The target is a colicin immunity protein/pyocin immunity protein from Betaproteobacteria.

Target sequence: MNYLTYEAYLDEVTTLLTELYDLDDDAAIKLVMDAQEAEYFSPHDDHEEMRTLERAKEDAVALYQAKQNRNQTQHKQQLRVKGKKRT

Starting nanobody, numbered sequentially along its chain: DVQLQASGGGSVQAGGSLRLSCVASQNISDFYILGWYRQVPGSQRERVALIFDDEPFYAGSVEGRFTISRDNAKNSIYLQMNNLKPEDSAVYYCRARYDSAYWGQGTQVTVSS

Here is the predicted structure of the unmutated complex.
């Protein structure tokens, strides 16, 4: 099976995020672009065998889960900041 | 090339149930994503439920009420719809995808209050 190009791989991860989850195009694009900036996709760029449809699904799931975890952490940190002035 | 035949739509009262079926002309194991979309006139098709590697994914509006499943031996995908609401009224389409997507003809679901 032929492997996806790097650009097509990122496009597939973005498409999967909109297909699998309740994310609009802008949210999915931002999530993938932020991950690229954080060098999440550097191994995929270096190794064509990593650019498969199955791995794209795994990355979409992982990126969405990380987004949900960051939202929870941010929310907890905001509550802790408010609570610091209540001793 | 790939043909999908959807069936099982109909009219039902709110709170009722329906089961949609979609039969493919080739092995459904050849596809990475299998699922159901729906469309109300004047709106875009919206995702309802998908299977990717036997893992289901649901739109928030149907989670807990709808169950997607597949039977590879029958080349079929199913959507069990429970506790139906008037807002579930739509034409339902099955879809199979790997790099390209194939669509079935729609089946009408009408839920009256």
């Amino acid at each position: 099976m032929n492997y996806l190009t790097y650009e097509a791989y990122l496009d597939e991860v973005t498409t999967l995020l909109t297909e699998l989850y309740d994310l609009d195009d802008d949210a999915a694009i931002k999530l993938v672009m932020d991950a690229q900036e954080a060098e999440y996709f550097s191994p995929h760029d270096d190794h064509e065998e990593m650019r498969t449809l199955e791995r794209a699904k795994e990355d979409a799931v992982a990126l969405y889960q990380a987004k949900q975890n960051r939202n929870q952490t941010q929310h907890k940190q905001q509550l802790r900041v408010k609570g610091k002035k209540r001793t | 090339d790939v043909q999908l035949q959807a069936s099982g739509g109909g009219s039902v009262q709110a709170g009722g149930s329906l089961r949609l079926s979609c039969v493919a002309s080739q092995n459904i194991s050849d596809f990475y994503i299998l699922g159901w979309y729906r469309q109300v006139p004047g709106s875009q098709r919206e995702r309802v439920a998908l299977i990717f590697d036997d893992e289901p994914f649901y739109a928030g509006s149907v989670e807990g009420r709808f169950t997607i499943s597949r039977d590879n031996a029958k080349n079929s995908i199913y959507l069990q719809m429970n506790n139906l609401k008037p807002e579930d009224s739509a034409v339902y389409y099955c879809r199979a995808r790997y790099d390209s997507a194939y669509w079935g003809q729609g089946t009408q679901v009408t839920v009256s209050s």

Every structure and every effect on binding here is a computational prediction, not a measurement.

Problem: The starting nanobody is the current lead. What happens with F57M in its CDR2 and Y98L in its CDR3?

Solution: Predicted binding is reduced. Phe57 rests against target Leu20 and Tyr21, while Tyr98 only grazes target Leu53. The mutant cannot be placed reliably on the target, and neither swap can be blamed alone.

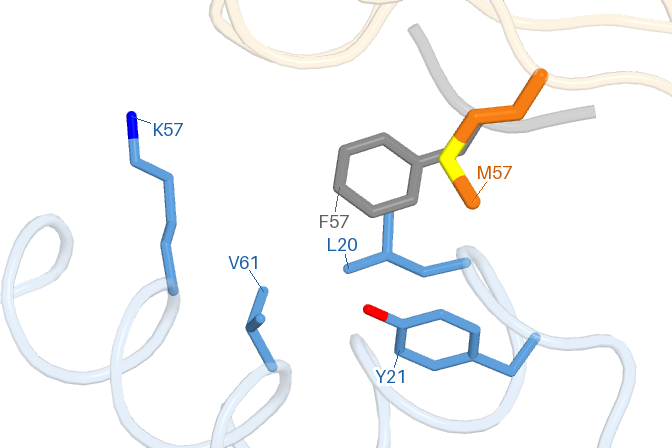
F57M near target Leu20, Tyr21, Lys57 and Val61, with the old side chain gray, the new one orange and target residues blue. These views use one predicted model apiece and draw its polar contacts as dashes; only those that persist from model to model count as bonds in the text.

Problem: How does I33F in CDR1 fare?

Solution: Predicted binding is weaker. Ile33 lightly brushes target Leu16 and Glu19. With Phe the binding mode becomes uncertain, perhaps because a ring needs more room.

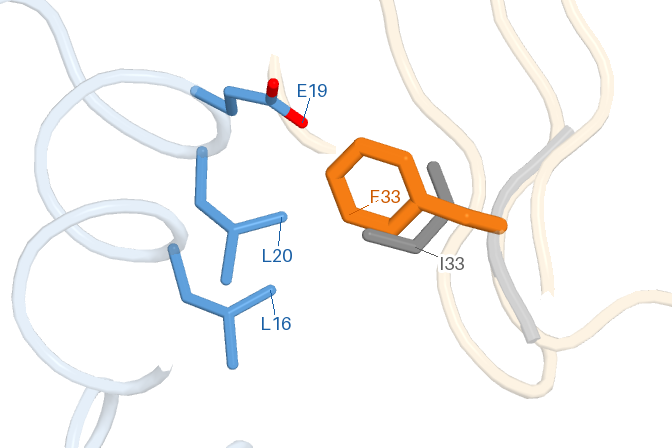
I33F near target Leu16, Glu19 and Leu20.

Problem: What does L50V do in CDR2?

Solution: Predicted binding is greatly improved. Leu50 lies against target Glu19, whereas Val50 meets target Leu20, a better chemical match. The binder's Ile33 also settles against target Leu16, its Arg97 against Glu19, and its Arg47 gains a hydrogen bond to the Leu20 backbone. The shorter side chain seems to let this helix sit closer. This mutant becomes the current lead.

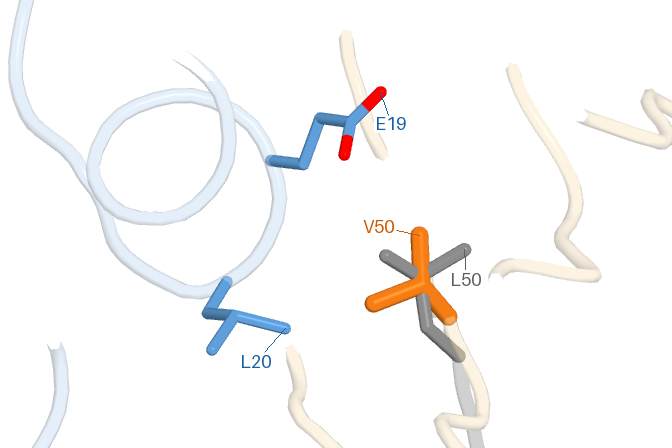
L50V near target Glu19 and Leu20.

Problem: With Val50 in place, what is the effect of F57L?

Solution: The swap reduces predicted binding. Leu57 keeps the contact with target Leu20 but loses Tyr21. Although the binder's Tyr32 reaches target Lys57, its Ile33 and Phe52 slip off target Leu16. An aromatic ring probably covers this patch better.

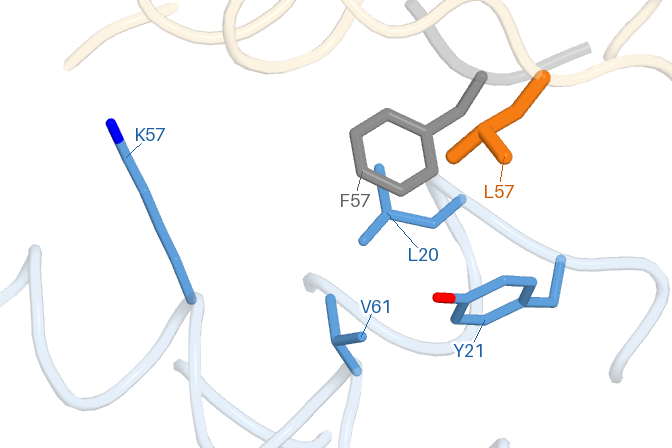
F57L near target Leu20, Tyr21, Lys57 and Val61.

Problem: The binder's Asp53, in CDR2, lies near the like charge of target Glu54. What follows from D53L?

Solution: Predicted binding is much weaker, and no dependable complex emerges. The contacts do not explain this, since the swap removes an apparent repulsion. Asp may help shape the loop, or Leu may be too exposed here.

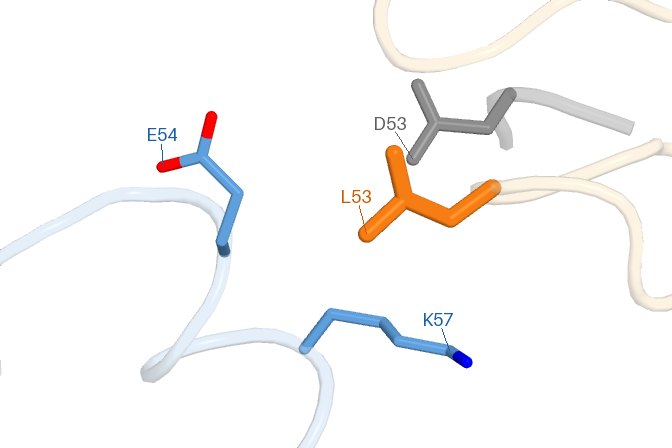
D53L near target Glu54 and Lys57.

Problem: How does the current lead respond to V50D?

Solution: Predicted binding falls sharply, and the mutant finds no convincing position. Val50 offers target Leu20 a nonpolar surface. Asp would likely bury a charge there, close to the equally negative target Glu19.

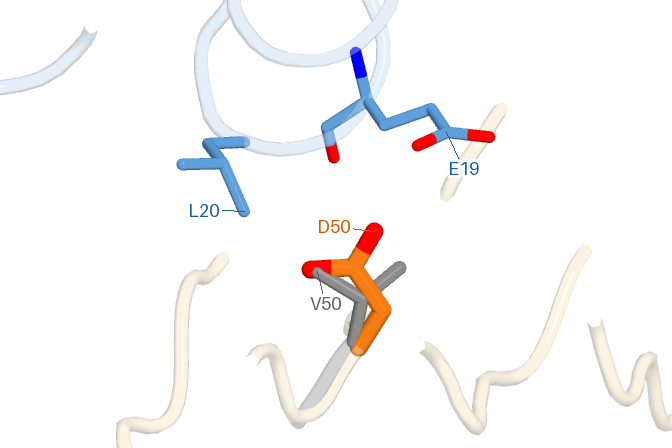
V50D, laid onto the earlier design's pose, near target Glu19 and Leu20.

Problem: What comes of pairing Y32R in CDR1 with F52L in CDR2?

Solution: Predicted binding is greatly reduced. Arg32 keeps the contact Tyr makes with target Leu53 and adds a salt bridge to target Glu12. Leu52 stays against target Lys57 but trades Leu16 for Leu20. The binder's Ile33 also loses target Leu16, and its Arg47 touches target Leu20 but lets go of Glu19, backbone hydrogen bond included. The new salt bridge does not rescue the pair, and the swaps cannot be judged separately.

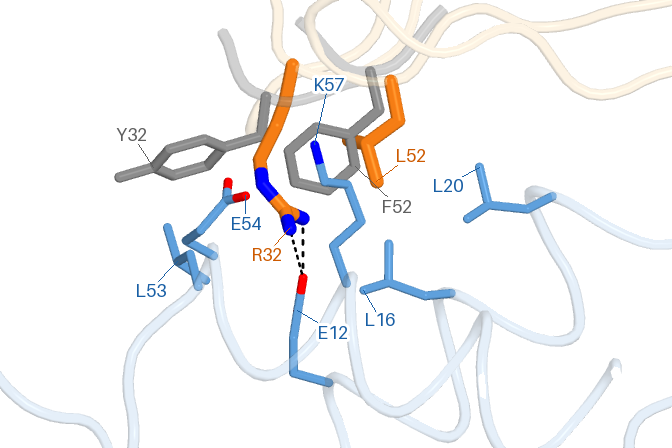
Y32R and F52L near target Glu12, Leu16, Leu20, Leu53 and Lys57.

Problem: What does the charge reversal E55K do in CDR2?

Solution: It weakens predicted binding. Glu55 forms a salt bridge with target Lys57, while Lys55 holds no lasting contact. The target's positive charge appears to want an acidic partner.

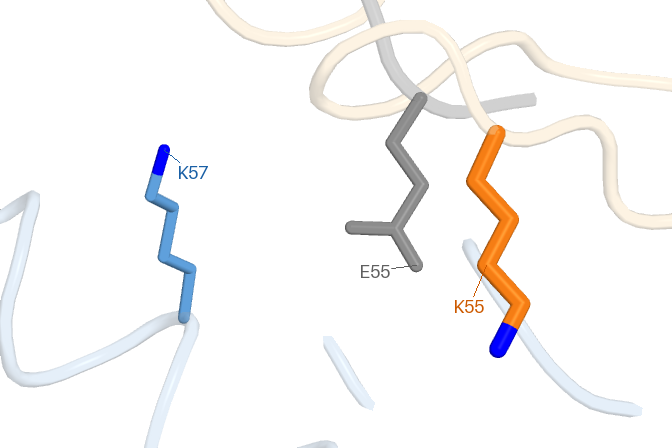
E55K near target Lys57.

Problem: What about a positive charge at binder position 50, with V50R?

Solution: Predicted binding is far weaker, with no trustworthy placement. Arg might in principle pair with target Glu19, but it is long and charged where Val fits against target Leu20. Taken with Leu and Asp, this suggests a site for something small and nonpolar.

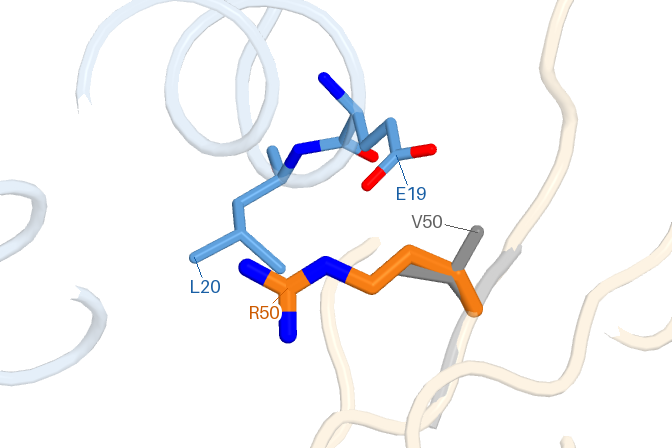
V50R, laid onto the earlier design's pose, near target Glu19 and Leu20.

Problem: How does F57P fare?

Solution: Predicted binding drops steeply, and the docking is uncertain. Pro probably cannot span target Leu20 and Tyr21 as Phe does, and its constrained backbone may distort this part of CDR2.

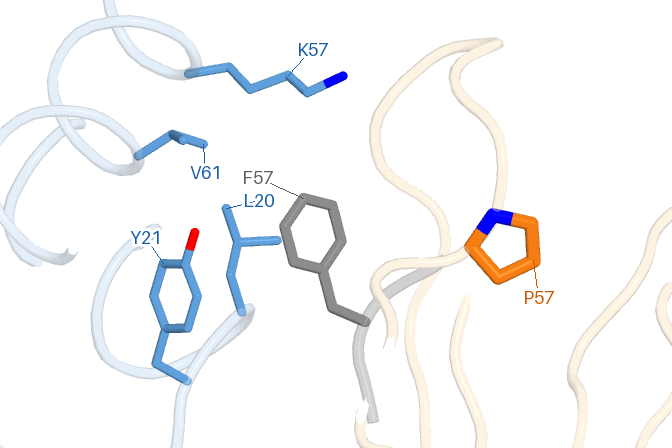
F57P, laid onto the earlier design's pose, near target Leu20, Tyr21, Lys57 and Val61.

Problem: What is the effect of F52R?

Solution: Predicted binding is much reduced. Phe52 touches target Leu16 and Lys57, and Arg52 keeps only Lys57. A bulky positive side chain beside that lysine is a plausible cause.

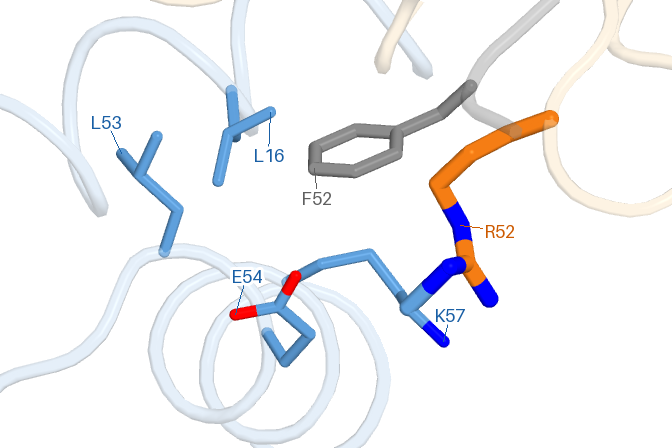
F52R near target Leu16, Leu53, Glu54 and Lys57.

Problem: The binder's Ile33 now nestles against target Leu16 and Glu19. What happens with I33Y?

Solution: The mutant has far weaker predicted binding and no reliable binding mode. Like the earlier Phe, Tyr is probably too large for the space against this helix.

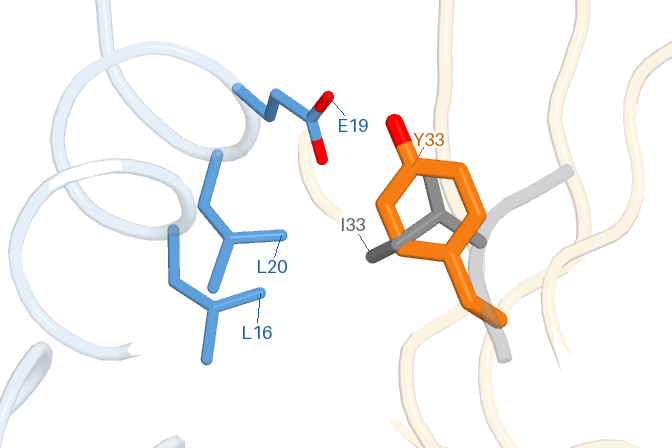
I33Y near target Leu16, Glu19 and Leu20.

Problem: What does F57M do by itself, with Val50 present?

Solution: Predicted binding is reduced. Met57 still touches target Leu20 and Tyr21, and the binder's Tyr32 gains target Lys57. However, the binder's Arg47 loses its hydrogen bond to the target's Leu20 backbone, and Phe52 leaves target Leu16. A flexible chain may brace the interface less well than a flat ring.

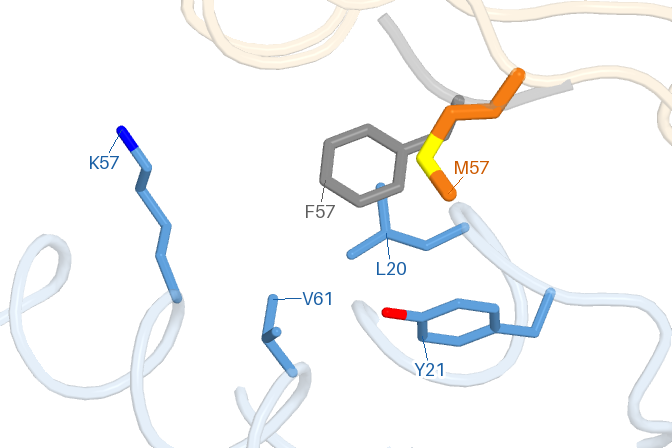
F57M near target Leu20, Tyr21, Lys57 and Val61.

Problem: What happens when E55D shortens the binder's acidic side chain?

Solution: Predicted binding is essentially unchanged. Asp55 preserves the salt bridge to target Lys57 and also leans against it. Charge seems to matter more than length, and the current lead keeps Glu55.

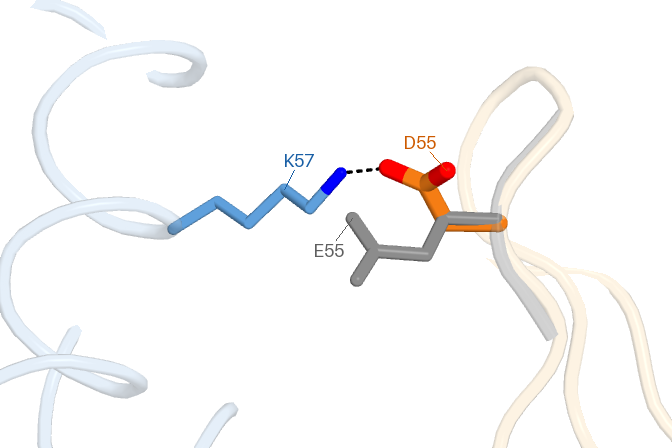
E55D near target Lys57.

Problem: How does the current lead respond to F52S?

Solution: Predicted binding is much stronger. Ser52 gives up target Leu16 but stays against target Lys57 and forms a hydrogen bond to it involving the backbone. The binder's Tyr32 also gains a hydrogen bond to that lysine's backbone, and its Asp53 no longer sits close to target Glu54. A small residue may let CDR2 settle in a way that Phe, Leu and Arg do not. This mutant becomes the current lead.

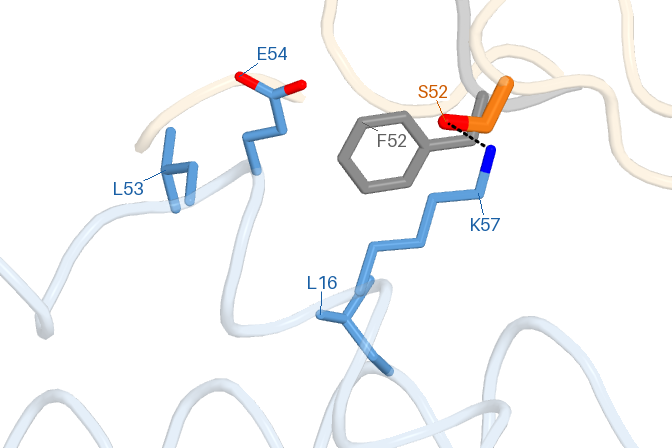
F52S near target Leu16, Leu53, Glu54 and Lys57.

Problem: What does D99E do in CDR3?

Solution: It leaves predicted binding about the same. Neither Asp nor Glu makes a persistent contact with the target, which probably explains the tolerance. The current lead keeps Asp99.

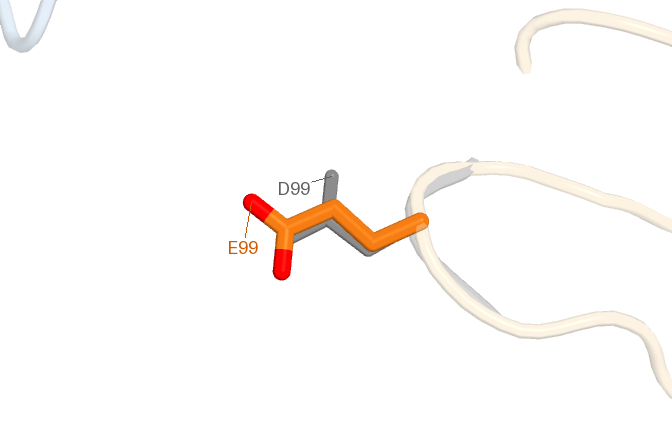
D99E, with no target residue close enough to be drawn.

Problem: What about R97H, also in CDR3?

Solution: Predicted binding is sharply reduced, and the mutant cannot be positioned with confidence. Arg97 forms salt bridges with target Glu12 and Glu19 and lies along the latter. His, shorter and mostly neutral, is unlikely to link these acids.

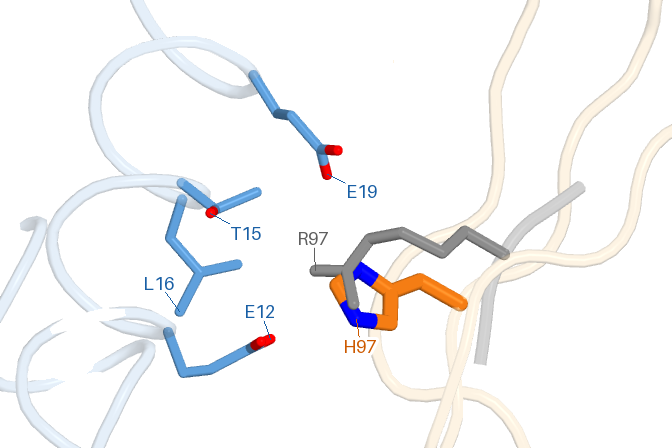
R97H near target Glu12, Thr15, Leu16 and Glu19.

Problem: What comes of combining Y32L with Y98R?

Solution: Predicted binding is improved. Leu32 keeps nonpolar contact with target Leu16 and Leu53, though it loses the hydrogen bonds Tyr makes to the backbone of target Leu53 and Lys57. Arg98 touches target Leu53 as Tyr does and adds a salt bridge to target Glu54. That charge pairing may help, but neither swap is tested alone. This mutant becomes the current lead.

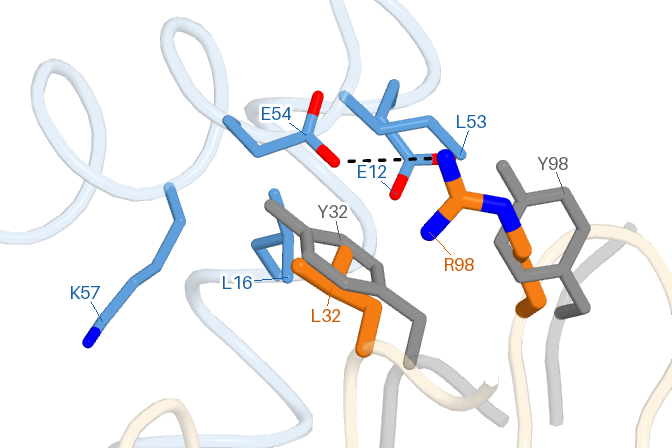
Y32L and Y98R near target Glu12, Leu16, Leu53, Glu54 and Lys57.

The best design overall carries Y32L, L50V, F52S and Y98R. Its interface is modelled with confidence, and its predicted binding is far stronger than that of the starting nanobody.

Final sequence: DVQLQASGGGSVQAGGSLRLSCVASQNISDFLILGWYRQVPGSQRERVAVISDDEPFYAGSVEGRFTISRDNAKNSIYLQMNNLKPEDSAVYYCRARRDSAYWGQGTQVTVSS

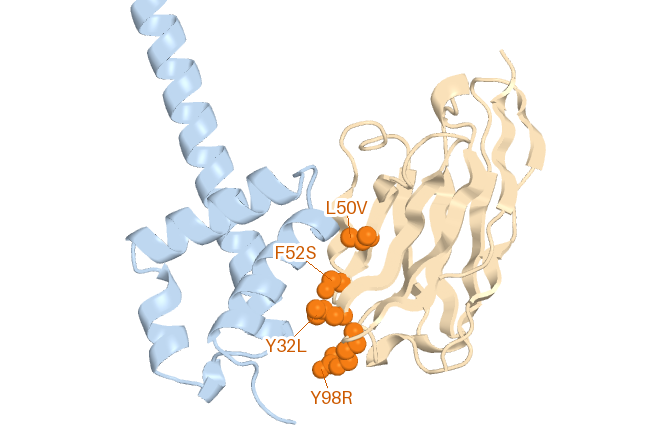
The whole final complex, with the target pale blue, the binder pale orange and the side chains that differ from the start as orange spheres.

For this target, the predictions favor well-fitted nonpolar side chains accompanied by complementary charges. The target's helical leucines suit a small Val at binder position 50 against Leu20, Ile at 33 against Leu16, and Leu at 32 against Leu16 and Leu53. Binder position 57 does best with Phe, which in the final model covers target Leu20, Tyr21, Lys57 and Val61. Beside target Lys57, the predictions favor a small Ser at binder position 52 and either acid at 55.

The target's acids are met by binder arginines: Arg97 pairs with Glu12 and Glu19, Arg95 with Glu19, and Arg98 with Glu54, although Arg98 and Leu32 are supported only as a pair. At the target's loop, framework Arg47 pairs with Asp22 and hydrogen bonds to the backbone from Glu19 to Tyr21, while framework Gly60 makes a backbone hydrogen bond to Asp22. The binder's Arg47, Gly60 and Arg95 are never varied, so their importance is inferred from contacts alone.

On the binder, the predictions argue against aromatic rings at 33, charge or extra bulk at 50, large side chains at 52, Leu at 53, a positive charge at 55, and giving up Phe57 or Arg97.